The target is a bacteriocin immunity protein from Enterococcus cecorum.

Target sequence: MHVHEVKNYIHQLYNLLIKRKNESTAIYDITDCLFQVYQKVELVKNPEMMISALSNYIYVVSLNGRVQYSKEEANIISKIAQSGNAAGLNVKYRSDYTDKSQFYSFIERIPYREQKR

Starting antibody Fv, with VH and VL each numbered sequentially: VH: EVQLQESGPSLVKPSQTLSLTCSVTGDSLSGGHLSWIRKFPGNKLEYMGYISGGGSTTYHPSLKSRISITRDTSKNQHYLQLSSVTTEDTATYYCANFFLDYWGEGTLVTVSA VL: DIVLTQSPATLSVTPGDSVSLSCRASQSVGKDLHWYQQKSHESPRLLIKYASSLESGIPSRFSGSGSGTDFTLSINSVETEDFGMYFCQQDRSAPITFGGGTKLEIK

Backbone model:
């Protein structure tokens, strides 16, 4: 995995998603996790595992939130997923897919995202 | 299109607090992560710090005792306060996003008796 | 702090010349090196990110290369609009730092 390429993809996706209007909490949750992974991917022991986890998070959270992506956004998401494919030999514990805390350290504050009633 | 614009006094006296506002327009989500940078006379750039979407701050170590970055997400505004200024704090002040790919126009602040 | 040293400090050229600007880091920054242009009375403008990725909307005459400690910004066939200041910036290690700049000026 070329870590600088995946950082660039995360950067691009983040910028595209933060420009959206009238967004669900899914988009906010995804941008929070994009930011965390961007900050950490060069520092962790297994970057490919972190990118695989991020890709899984994006897919499940966007499905649950009924997010529709542009062609450009979808292409970048695919590039991120491909970057994590070497980690795909790990049979992942799937209960982490919607857990935002997996991208935060114990002492970090996790942003709360709630839609008004 | 995201637009960032700095505002505040252009002249501040030594020992006072410099206070600037960064207004974000053109994108309702852009009140997330925001950075402050300054450019000294002589073209030296210094990254001052940032505030995250969750409200956490990270400051340049040399400014840590004097700097405060805050925000009001309902107004899409971010604020810089720098206390106990000296003439060495004279600079053009910019706000930018975290990645430094969207910059405000900058505002010159002169610290002079 | 990671110190970024840019050379030369000033580069005088004629439009149409091809040039290279150097940025050297005091320790490895991997590919976390970015290039900015700043013209008089303007904000910095991102040109190259992650050492070699051209930012959207930037002319293809700009290119970047390098990794680790030695980086180069190249401009193939300088145009009159290219004169101004060029800065490198690293975000590998806190604090984020900038180089001292290279002034590209008309000969």
């Amino acid at each position: 995995m070329h870590v600088h390429e995946v950082k660039n993809y995360i950067h691009q996706l983040y910028n595209l998603l933060i420009k959206r209007k009238n967004e669900s909490t899914a988009i906010y949750d995804i941008t929070d996790c994009l930011f965390q992974v961007y900050q950490k991917v060069e520092l962790v022991k297994n970057p490919e595992m972190m990118i695989s986890a991020l890709s899984n998070y994006i897919y499940v959270v966007s499905l649950n939130g009924r997010v529709q992506y542009s062609k450009e956004e979808a292409n970048i998401i695919s590039k991120i997923a491909q970057s994590g494919n070497a980690a795909g030999l790990n049979v992942k514990y799937r209960s982490d897919y919607t857990d935002k805390s997996q991208f935060y350290s114990f002492i970090e504050r996790i942003p709360y995202r709630e839609q008004k009633r | 299109e995201v637009q960032l614009q700095e505002s505040g006094p252009s002249l501040v006296k030594p020992s006072q607090t410099l206070s600037l506002t960064c207004s974000v327009t053109g994108d309702s989500l852009s009140g997330g992560h925001l950075s402050w940078i300054r450019k000294f006379p002589g073209n030296k750039l210094e990254y001052m710090g940032y505030i995250s979407g969750g409200g956490s701050t990270t400051y340049h170590p040399s400014l840590k005792s004097r700097i405060s970055i805050t925000r009001d997400t309902s107004k899409n505004q971010h604020y810089l306060q720098l206390s106990s200024v000296t003439t060495e704090d004279t600079a053009t002040y910019y706000c930018a996003n975290f990645f430094l790919d969207y910059w405000g126009e900058g505002t010159l602040v002169t610290v002079s008796a | 702090d990671i110190v970024l040293t840019q050379s030369p400090a000033t580069l005088s050229v004629t439009p149409g010349d091809s040039v290279s600007l150097s940025c050297r880091a005091s320790q490895s920054v991997g590919k976390d090196l970015h290039w900015y242009q700043q013209k008089s009375h303007e904000s910095p403008r991102l040109l190259i990110k992650y050492a070699s990725s051209l930012e959207s909307g930037i002319p293809s005459r700009f290119s970047g290369s390098g990794s680790g400690t030695d980086f180069t910004l190249s401009i193939n066939s300088v145009e009159t609009e290219d004169f101004g200041m060029y800065f490198c910036q690293q975000d590998r290690s806190a604090p984020i730092t900038f180089g001292g700049g290279t002034k590209l000026e008309i000969k």

All structures described here, and all gains, losses and ties, are computational estimates rather than measurements.

## Trial 1: VL K49T and Y50W

Combining VL K49T with VL Y50W ranks far worse than the starting design, the initial baseline. Framework residue K49 only grazes the target, whereas Y50, in CDR-L2, packs against target K7, N8 and Y38 and hydrogen-bonds to target H11 and Y38. Tryptophan is larger and has no hydroxyl, so it may suit this polar site poorly. The variant has no reliable pose in which to check that idea.

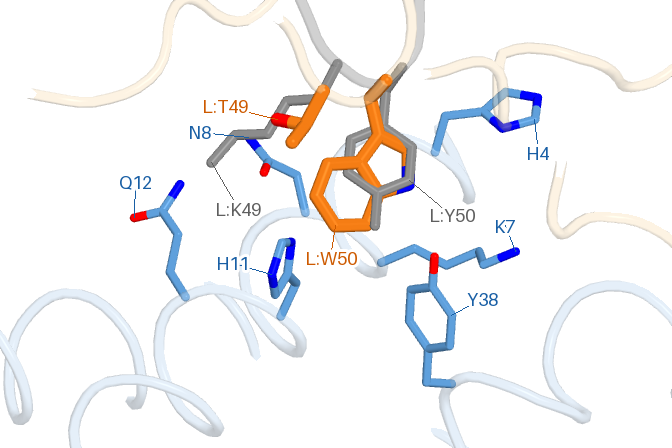
VL Y50W and K49T near target K7, N8, H11, Q12 and Y38, with old side chains gray, new ones orange and target residues blue. In every panel, a dashed line is a polar contact in that particular model; a bond that most other predictions lack is treated as absent in the text.

## Trial 2: VH Y50L and VL Y50H

VH Y50L with VL Y50H is predicted to bind much worse, and its placement on the target is uncertain. In the baseline, VH Y50 in CDR-H2 rests against target F35, a contact between rings that leucine cannot reproduce. Histidine at VL 50 can form hydrogen bonds but lacks tyrosine's reach. Either change could be responsible.

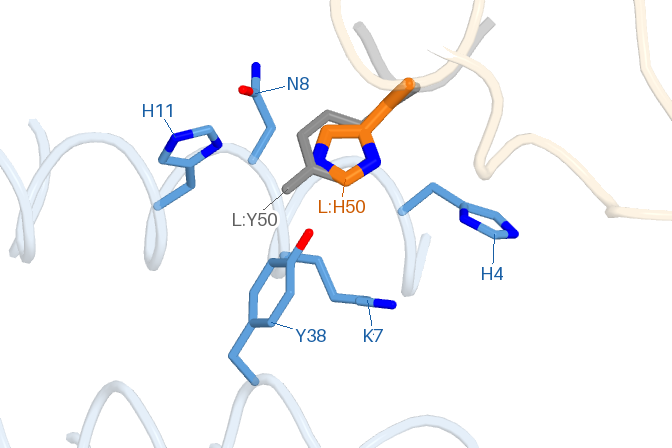
VL Y50H beside target K7, N8, H11 and Y38.

## Trial 3: VH L29A and VL Y50N

The pairing of VH L29A and VL Y50N is computed to be strongly unfavorable. L29, in CDR-H1, contacts target I18, E23 and Y28, and alanine offers much less nonpolar surface. Asparagine keeps VL 50 polar but gives up the ring. Both mutations probably sacrifice packing, though no dependable model of the complex emerges.

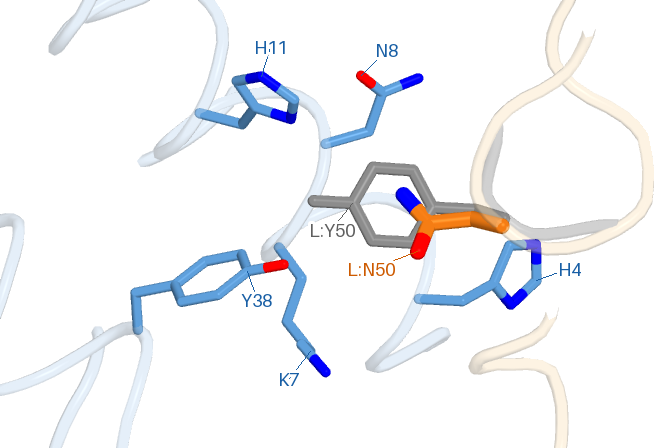
VL Y50N, laid onto the baseline pose, with target K7, N8, H11 and Y38.

## Trial 4: VH F99Q and VL D32S

With VH F99Q and VL D32S, the design ranks far worse and has no well-defined pose. F99, in CDR-H3, sits against target H11, Y14 and Y38, an aromatic cluster that plausibly prefers a ring to a flexible amide. D32, in CDR-L1, forms a salt bridge with target K7 that neutral serine cannot make.

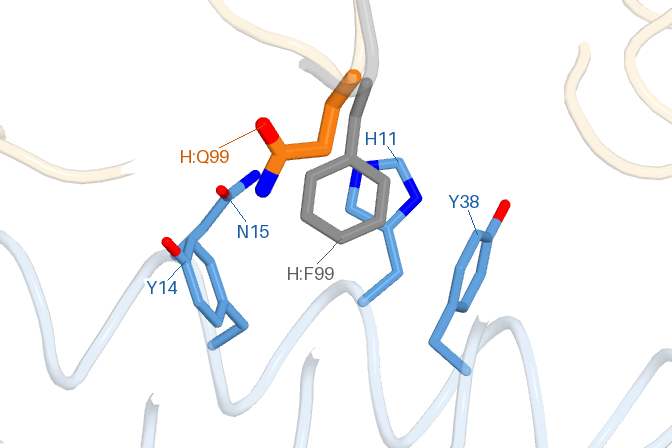
VH F99Q, superimposed on the baseline pose, among target H11, Y14, N15 and Y38.

## Trial 5: VH D27T and VL Y50S

A much worse ranking follows from VH D27T plus VL Y50S. Threonine removes a negative charge from CDR-H1, where D27 lies against target K19. Serine preserves a hydroxyl at VL 50 but holds it close to the backbone, probably too far from target H11 and Y38. The predicted pose is too uncertain to confirm this.

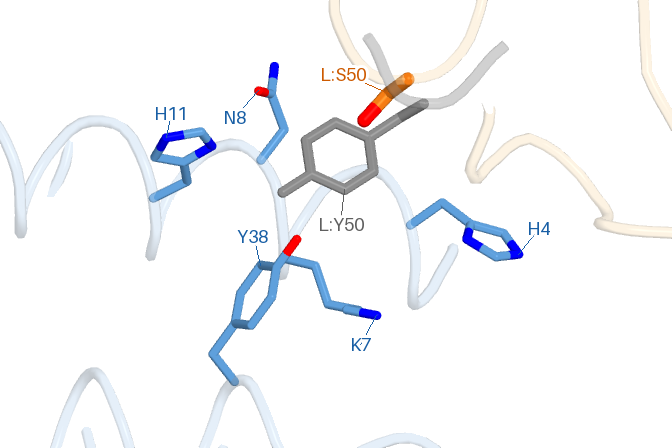
VL Y50S with target K7, N8, H11 and Y38.

## Trial 6: VH F98W and VL Y50N

VH F98W together with VL Y50N is predicted to bind far worse, without a convincing pose. F98, in CDR-H3, packs against the target helix bearing F35, Y38 and Q39, where tryptophan would need more room. Since VL Y50N also appears in trial 3, with a similar result, little can be concluded about the tryptophan itself.

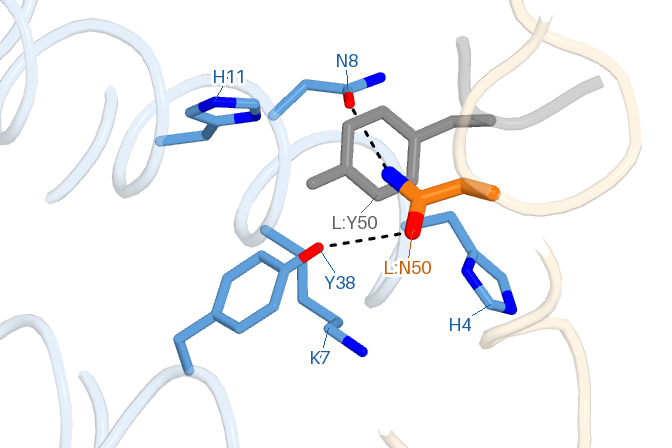
VL Y50N near target K7, N8, H11 and Y38.

## Trial 7: VH D27A, VH F99Y and VL K49D

The combination of VH D27A, VH F99Y and VL K49D is computed to be highly unfavorable. Alanine removes the acid beside target K19, and aspartate reverses a charge near target N8, H11 and Q12. Tyrosine adds a hydroxyl that may be hard to accommodate among the target rings around VH 99. The complex cannot be modelled reliably, and these effects remain entangled.

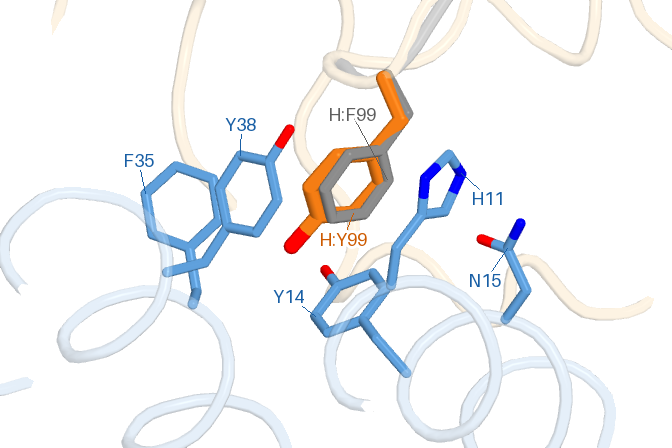
VH F99Y, placed on the baseline pose, with target H11, Y14, F35 and Y38.

## Trial 8: VH G55A and F99H

Introducing VH G55A and VH F99H makes the design rank much worse, with no trustworthy pose. G55, in CDR-H2, has no persistent contact with the target, so suspicion falls mainly on position 99. Histidine is smaller and more polar than phenylalanine and may fill the space between target H11, Y14 and Y38 less well.

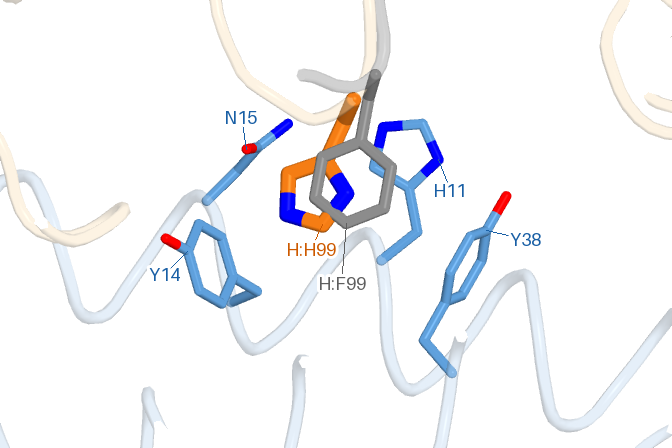
VH F99H, overlaid on the baseline pose, beside target H11, Y14 and Y38.

## Trial 9: VH G55D and VL R92K

VH G55D with VL R92K is predicted to bind better, and both mutations enter the baseline. VH D55 stays clear of the target, as the glycine does. In CDR-L3, lysine takes over arginine's salt bridge to target E42, so either cation can serve here. The contacts at these positions are essentially unchanged and do not explain the gain.

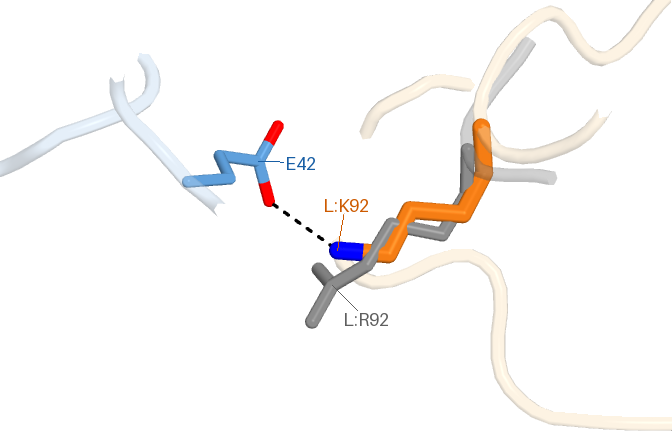
VL R92K next to target E42.

## Trial 10: VH D101Q and VL G30S

Against the updated baseline, VH D101Q plus VL G30S ranks far worse and cannot be placed with confidence. D101, in CDR-H3, hydrogen-bonds to target H11 and N15, and a neutral amide may be a weaker partner for them than a carboxylate. VL G30 makes no lasting target contact, although replacing a glycine could alter the shape of CDR-L1.

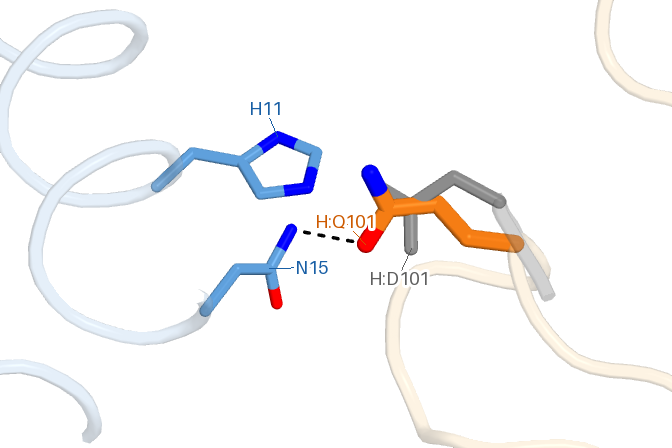
VH D101Q facing target H11 and N15.

## Trial 11: VH F99Y and VL G30S

VH F99Y and VL G30S are jointly computed to be very unfavorable, again leaving the pose unresolved. As in trial 7, the added hydroxyl may crowd target H11, Y14 and Y38 or be buried without a partner. VL G30S is shared with trial 10, however, so it cannot be dismissed as a cause.

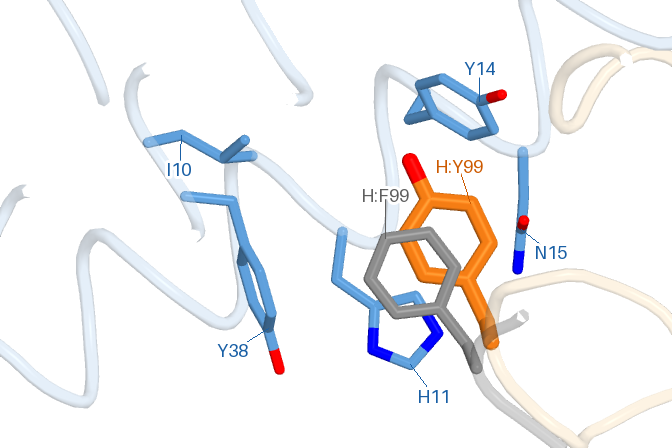
VH F99Y, laid onto the baseline pose, near target I10, H11, Y14 and Y38.

## Trial 12: VH G53S and VL K31H

The design carrying VH G53S and VL K31H ranks better and becomes the baseline. Serine gives CDR-H2 a hydrogen bond to target D32, where glycine has no steady contact. A small hydroxyl donor suits that carboxylate and adds little bulk. In CDR-L1, H31 packs against target H4 just as the lysine does. The new bond is a plausible source of the gain, but neither mutation is tested alone.

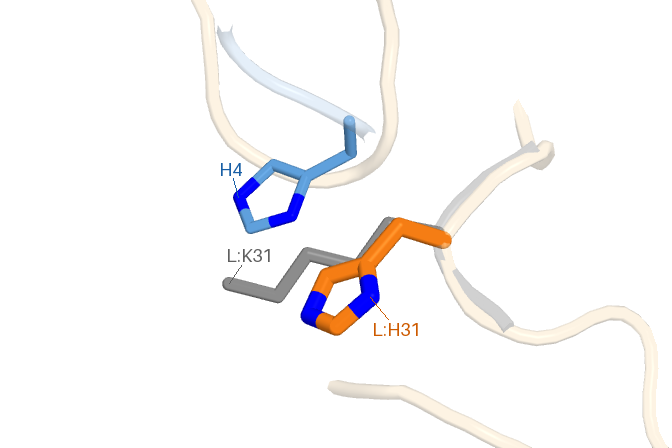
VL K31H against target H4.

## Trial 13: VH G31K, H33V and S56N

Together, VH G31K, H33V and S56N are computed to be favorable, and all are carried forward. In CDR-H1, G31 only brushes target R113, while lysine's long side chain packs on target Y28. V33 gives up histidine's packing on target Y14 but retains contact with target F35 and makes a backbone hydrogen bond to Y14.

In CDR-H2, N56 reaches a target loop that serine does not engage, packing on E108 and R109 and hydrogen-bonding to the R109 backbone. VH Y50 also regains its contact with target F35, and VL D91 its hydrogen bond to target Y38. The broader interface probably helps, though the credit cannot be divided.

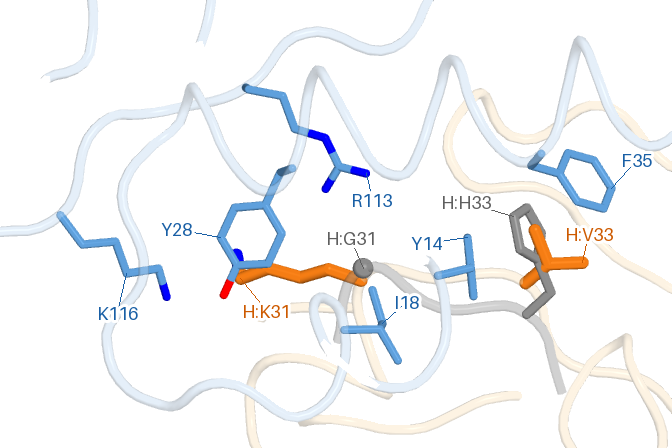
VH H33V and G31K with target Y14, I18, Y28, F35 and R113.

## Trial 14: VH S52L and VL D32S

VH S52L with VL D32S is predicted to bind worse than this baseline. In CDR-H2, leucine turns a glancing contact with target F35 into real packing. VL S32 trades the salt bridge to target K7 for hydrogen bonds to K7 and E42, and removes a like charge near E42. These apparent benefits may be outweighed by the missing salt bridge and by packing lost elsewhere, between VH N56 and target E108 and between VH F98 and target Q39.

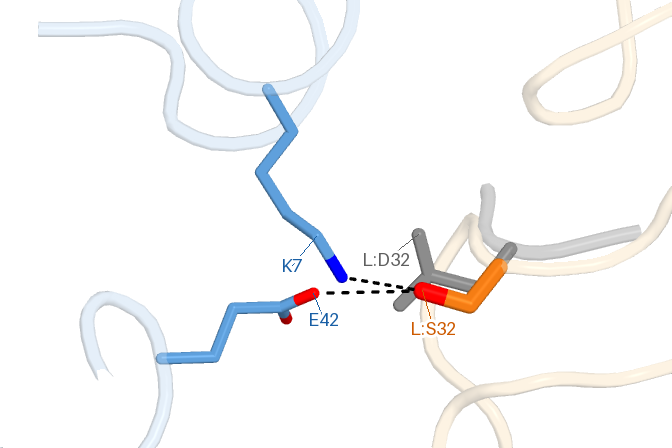
VL D32S with target K7 and E42.

## Trial 15: VH S52L, VL D32S and VL A94K

Adding VL A94K to VH S52L and VL D32S also ranks worse than the baseline. The CDR-L3 lysine only just reaches target Q39, which alanine does not contact. VH L52 again packs on target F35, and VH N56 again loses target E108. VL S32 now bonds only to target E42, so nothing at this position replaces the salt bridge to K7.

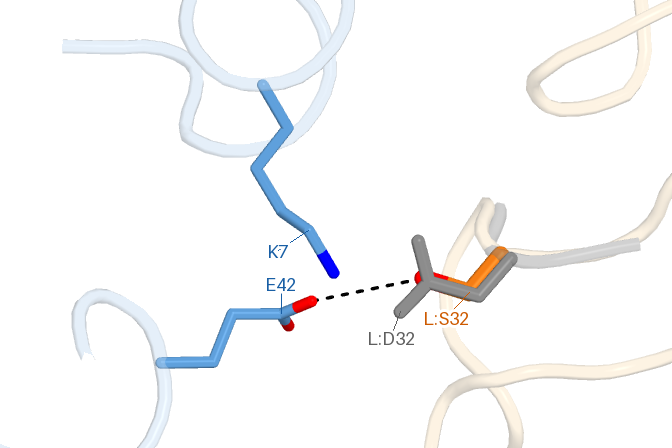
VL D32S near target K7 and E42.

## Trial 16: VH F98G and D101E

The CDR-H3 pair VH F98G and D101E is computed to be strongly unfavorable. Glutamate keeps the hydrogen bonds to target H11 and N15 and adds packing on H11, while VL K92 gains packing on target E42. Glycine, by contrast, abandons the contacts with target F35, Y38 and Q39, and VH Y50 loses its hydrogen bond to Q39. The missing ring is the likelier cause.

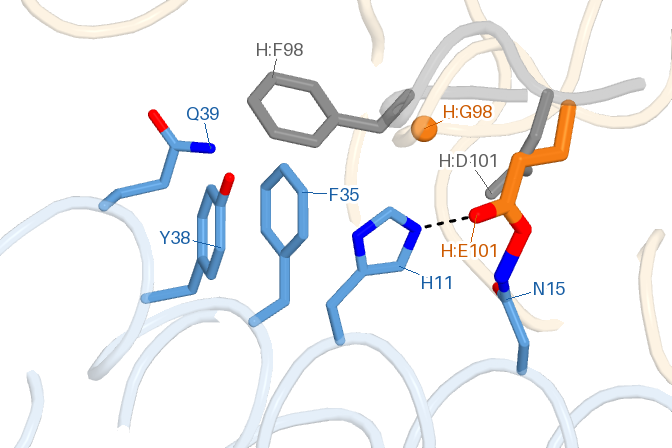
VH D101E and F98G with target H11, N15, F35, Y38 and Q39.

## Trial 17: VH K31D and N56Q

VH K31D plus N56Q ranks about level with the baseline, which is retained. D31 exchanges packing on target Y28 for a salt bridge to target R113. The longer Q56 preserves asparagine's contacts and adds a hydrogen bond to the backbone of target I107, and VH D101 gains packing on target H11. These peripheral positions appear to have more than one workable solution, although opposing effects could be cancelling.

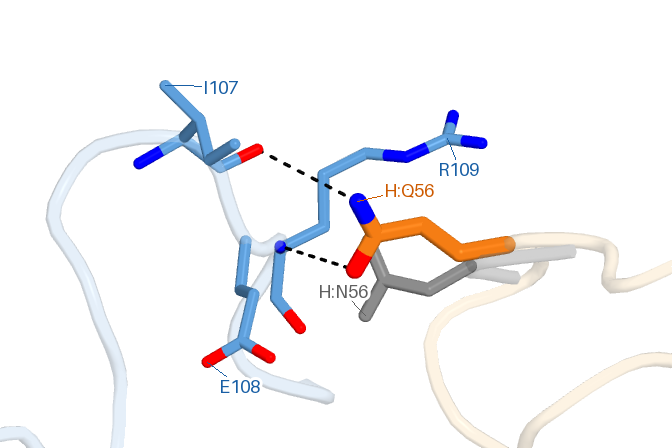
VH N56Q alongside target I107, E108 and R109.

## Trial 18: VH F99H and VL D91Y

With VH F99H and VL D91Y, the design is predicted to bind far worse and has no credible pose. Both positions contact target Y38 in the baseline, F99 by packing and D91, in CDR-L3, by a hydrogen bond. A more polar ring at the first and a much bulkier residue at the second could each disturb that arrangement.

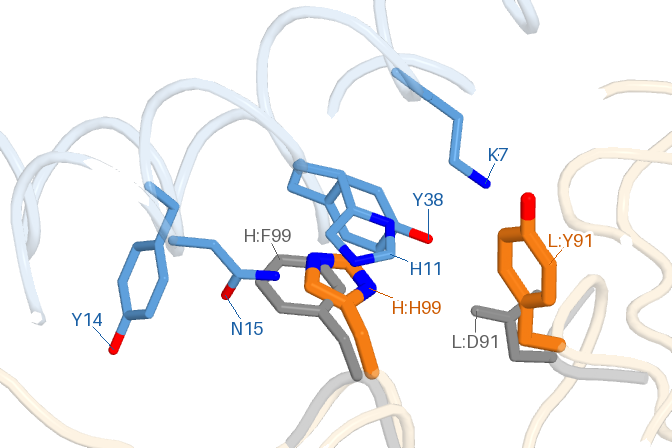
VH F99H and VL D91Y, set onto the baseline pose, with target K7, H11, Y14 and Y38.

## The resulting design and the target's preferences

The best design is the one from trial 13, which ranks far better than the start and has a confidently predicted interface. It carries VH G31K, H33V, G53S, G55D and S56N, and VL K31H and R92K.

Its sequence: VH: EVQLQESGPSLVKPSQTLSLTCSVTGDSLSKGVLSWIRKFPGNKLEYMGYISSGDNTTYHPSLKSRISITRDTSKNQHYLQLSSVTTEDTATYYCANFFLDYWGEGTLVTVSA VL: DIVLTQSPATLSVTPGDSVSLSCRASQSVGHDLHWYQQKSHESPRLLIKYASSLESGIPSRFSGSGSGTDFTLSINSVETEDFGMYFCQQDKSAPITFGGGTKLEIK

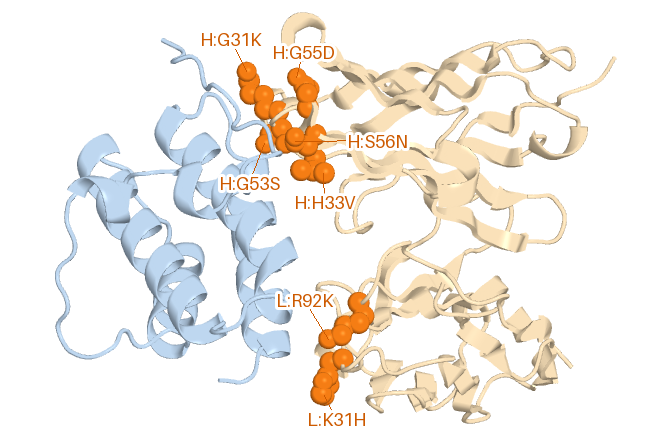
The final complex, with the target pale blue, the binder pale orange and side chains that differ from the start as orange spheres.

The predictions favor preserving the core that meets target H11, Y14, F35 and Y38: phenylalanine at VH 98 and 99, and tyrosine at VL 50, which both packs and hydrogen-bonds. Every variant altering one of these ranks far worse, even with another aromatic residue, though always alongside other mutations.

Around that core, the favored design places an acid at VH 101 for target H11 and N15, aspartate at VL 91 for Y38, aspartate at VL 32 for K7, and a cation at VL 92 for E42. VH Y50 engages target F35 and Q39, while VH S28 and Y102 contact target K19.

The predicted gains accompany changes outside the core, including a small hydroxyl at VH 53 for target D32, valine at VH 33 against F35, and an amide at VH 56 for the loop around R109. VH 31 appears able to use either lysine against target Y28 or aspartate against R113. The predictions argue against resizing the core rings or making them more polar, and against combining extra bulk at VH 52 with loss of the salt bridge to target K7.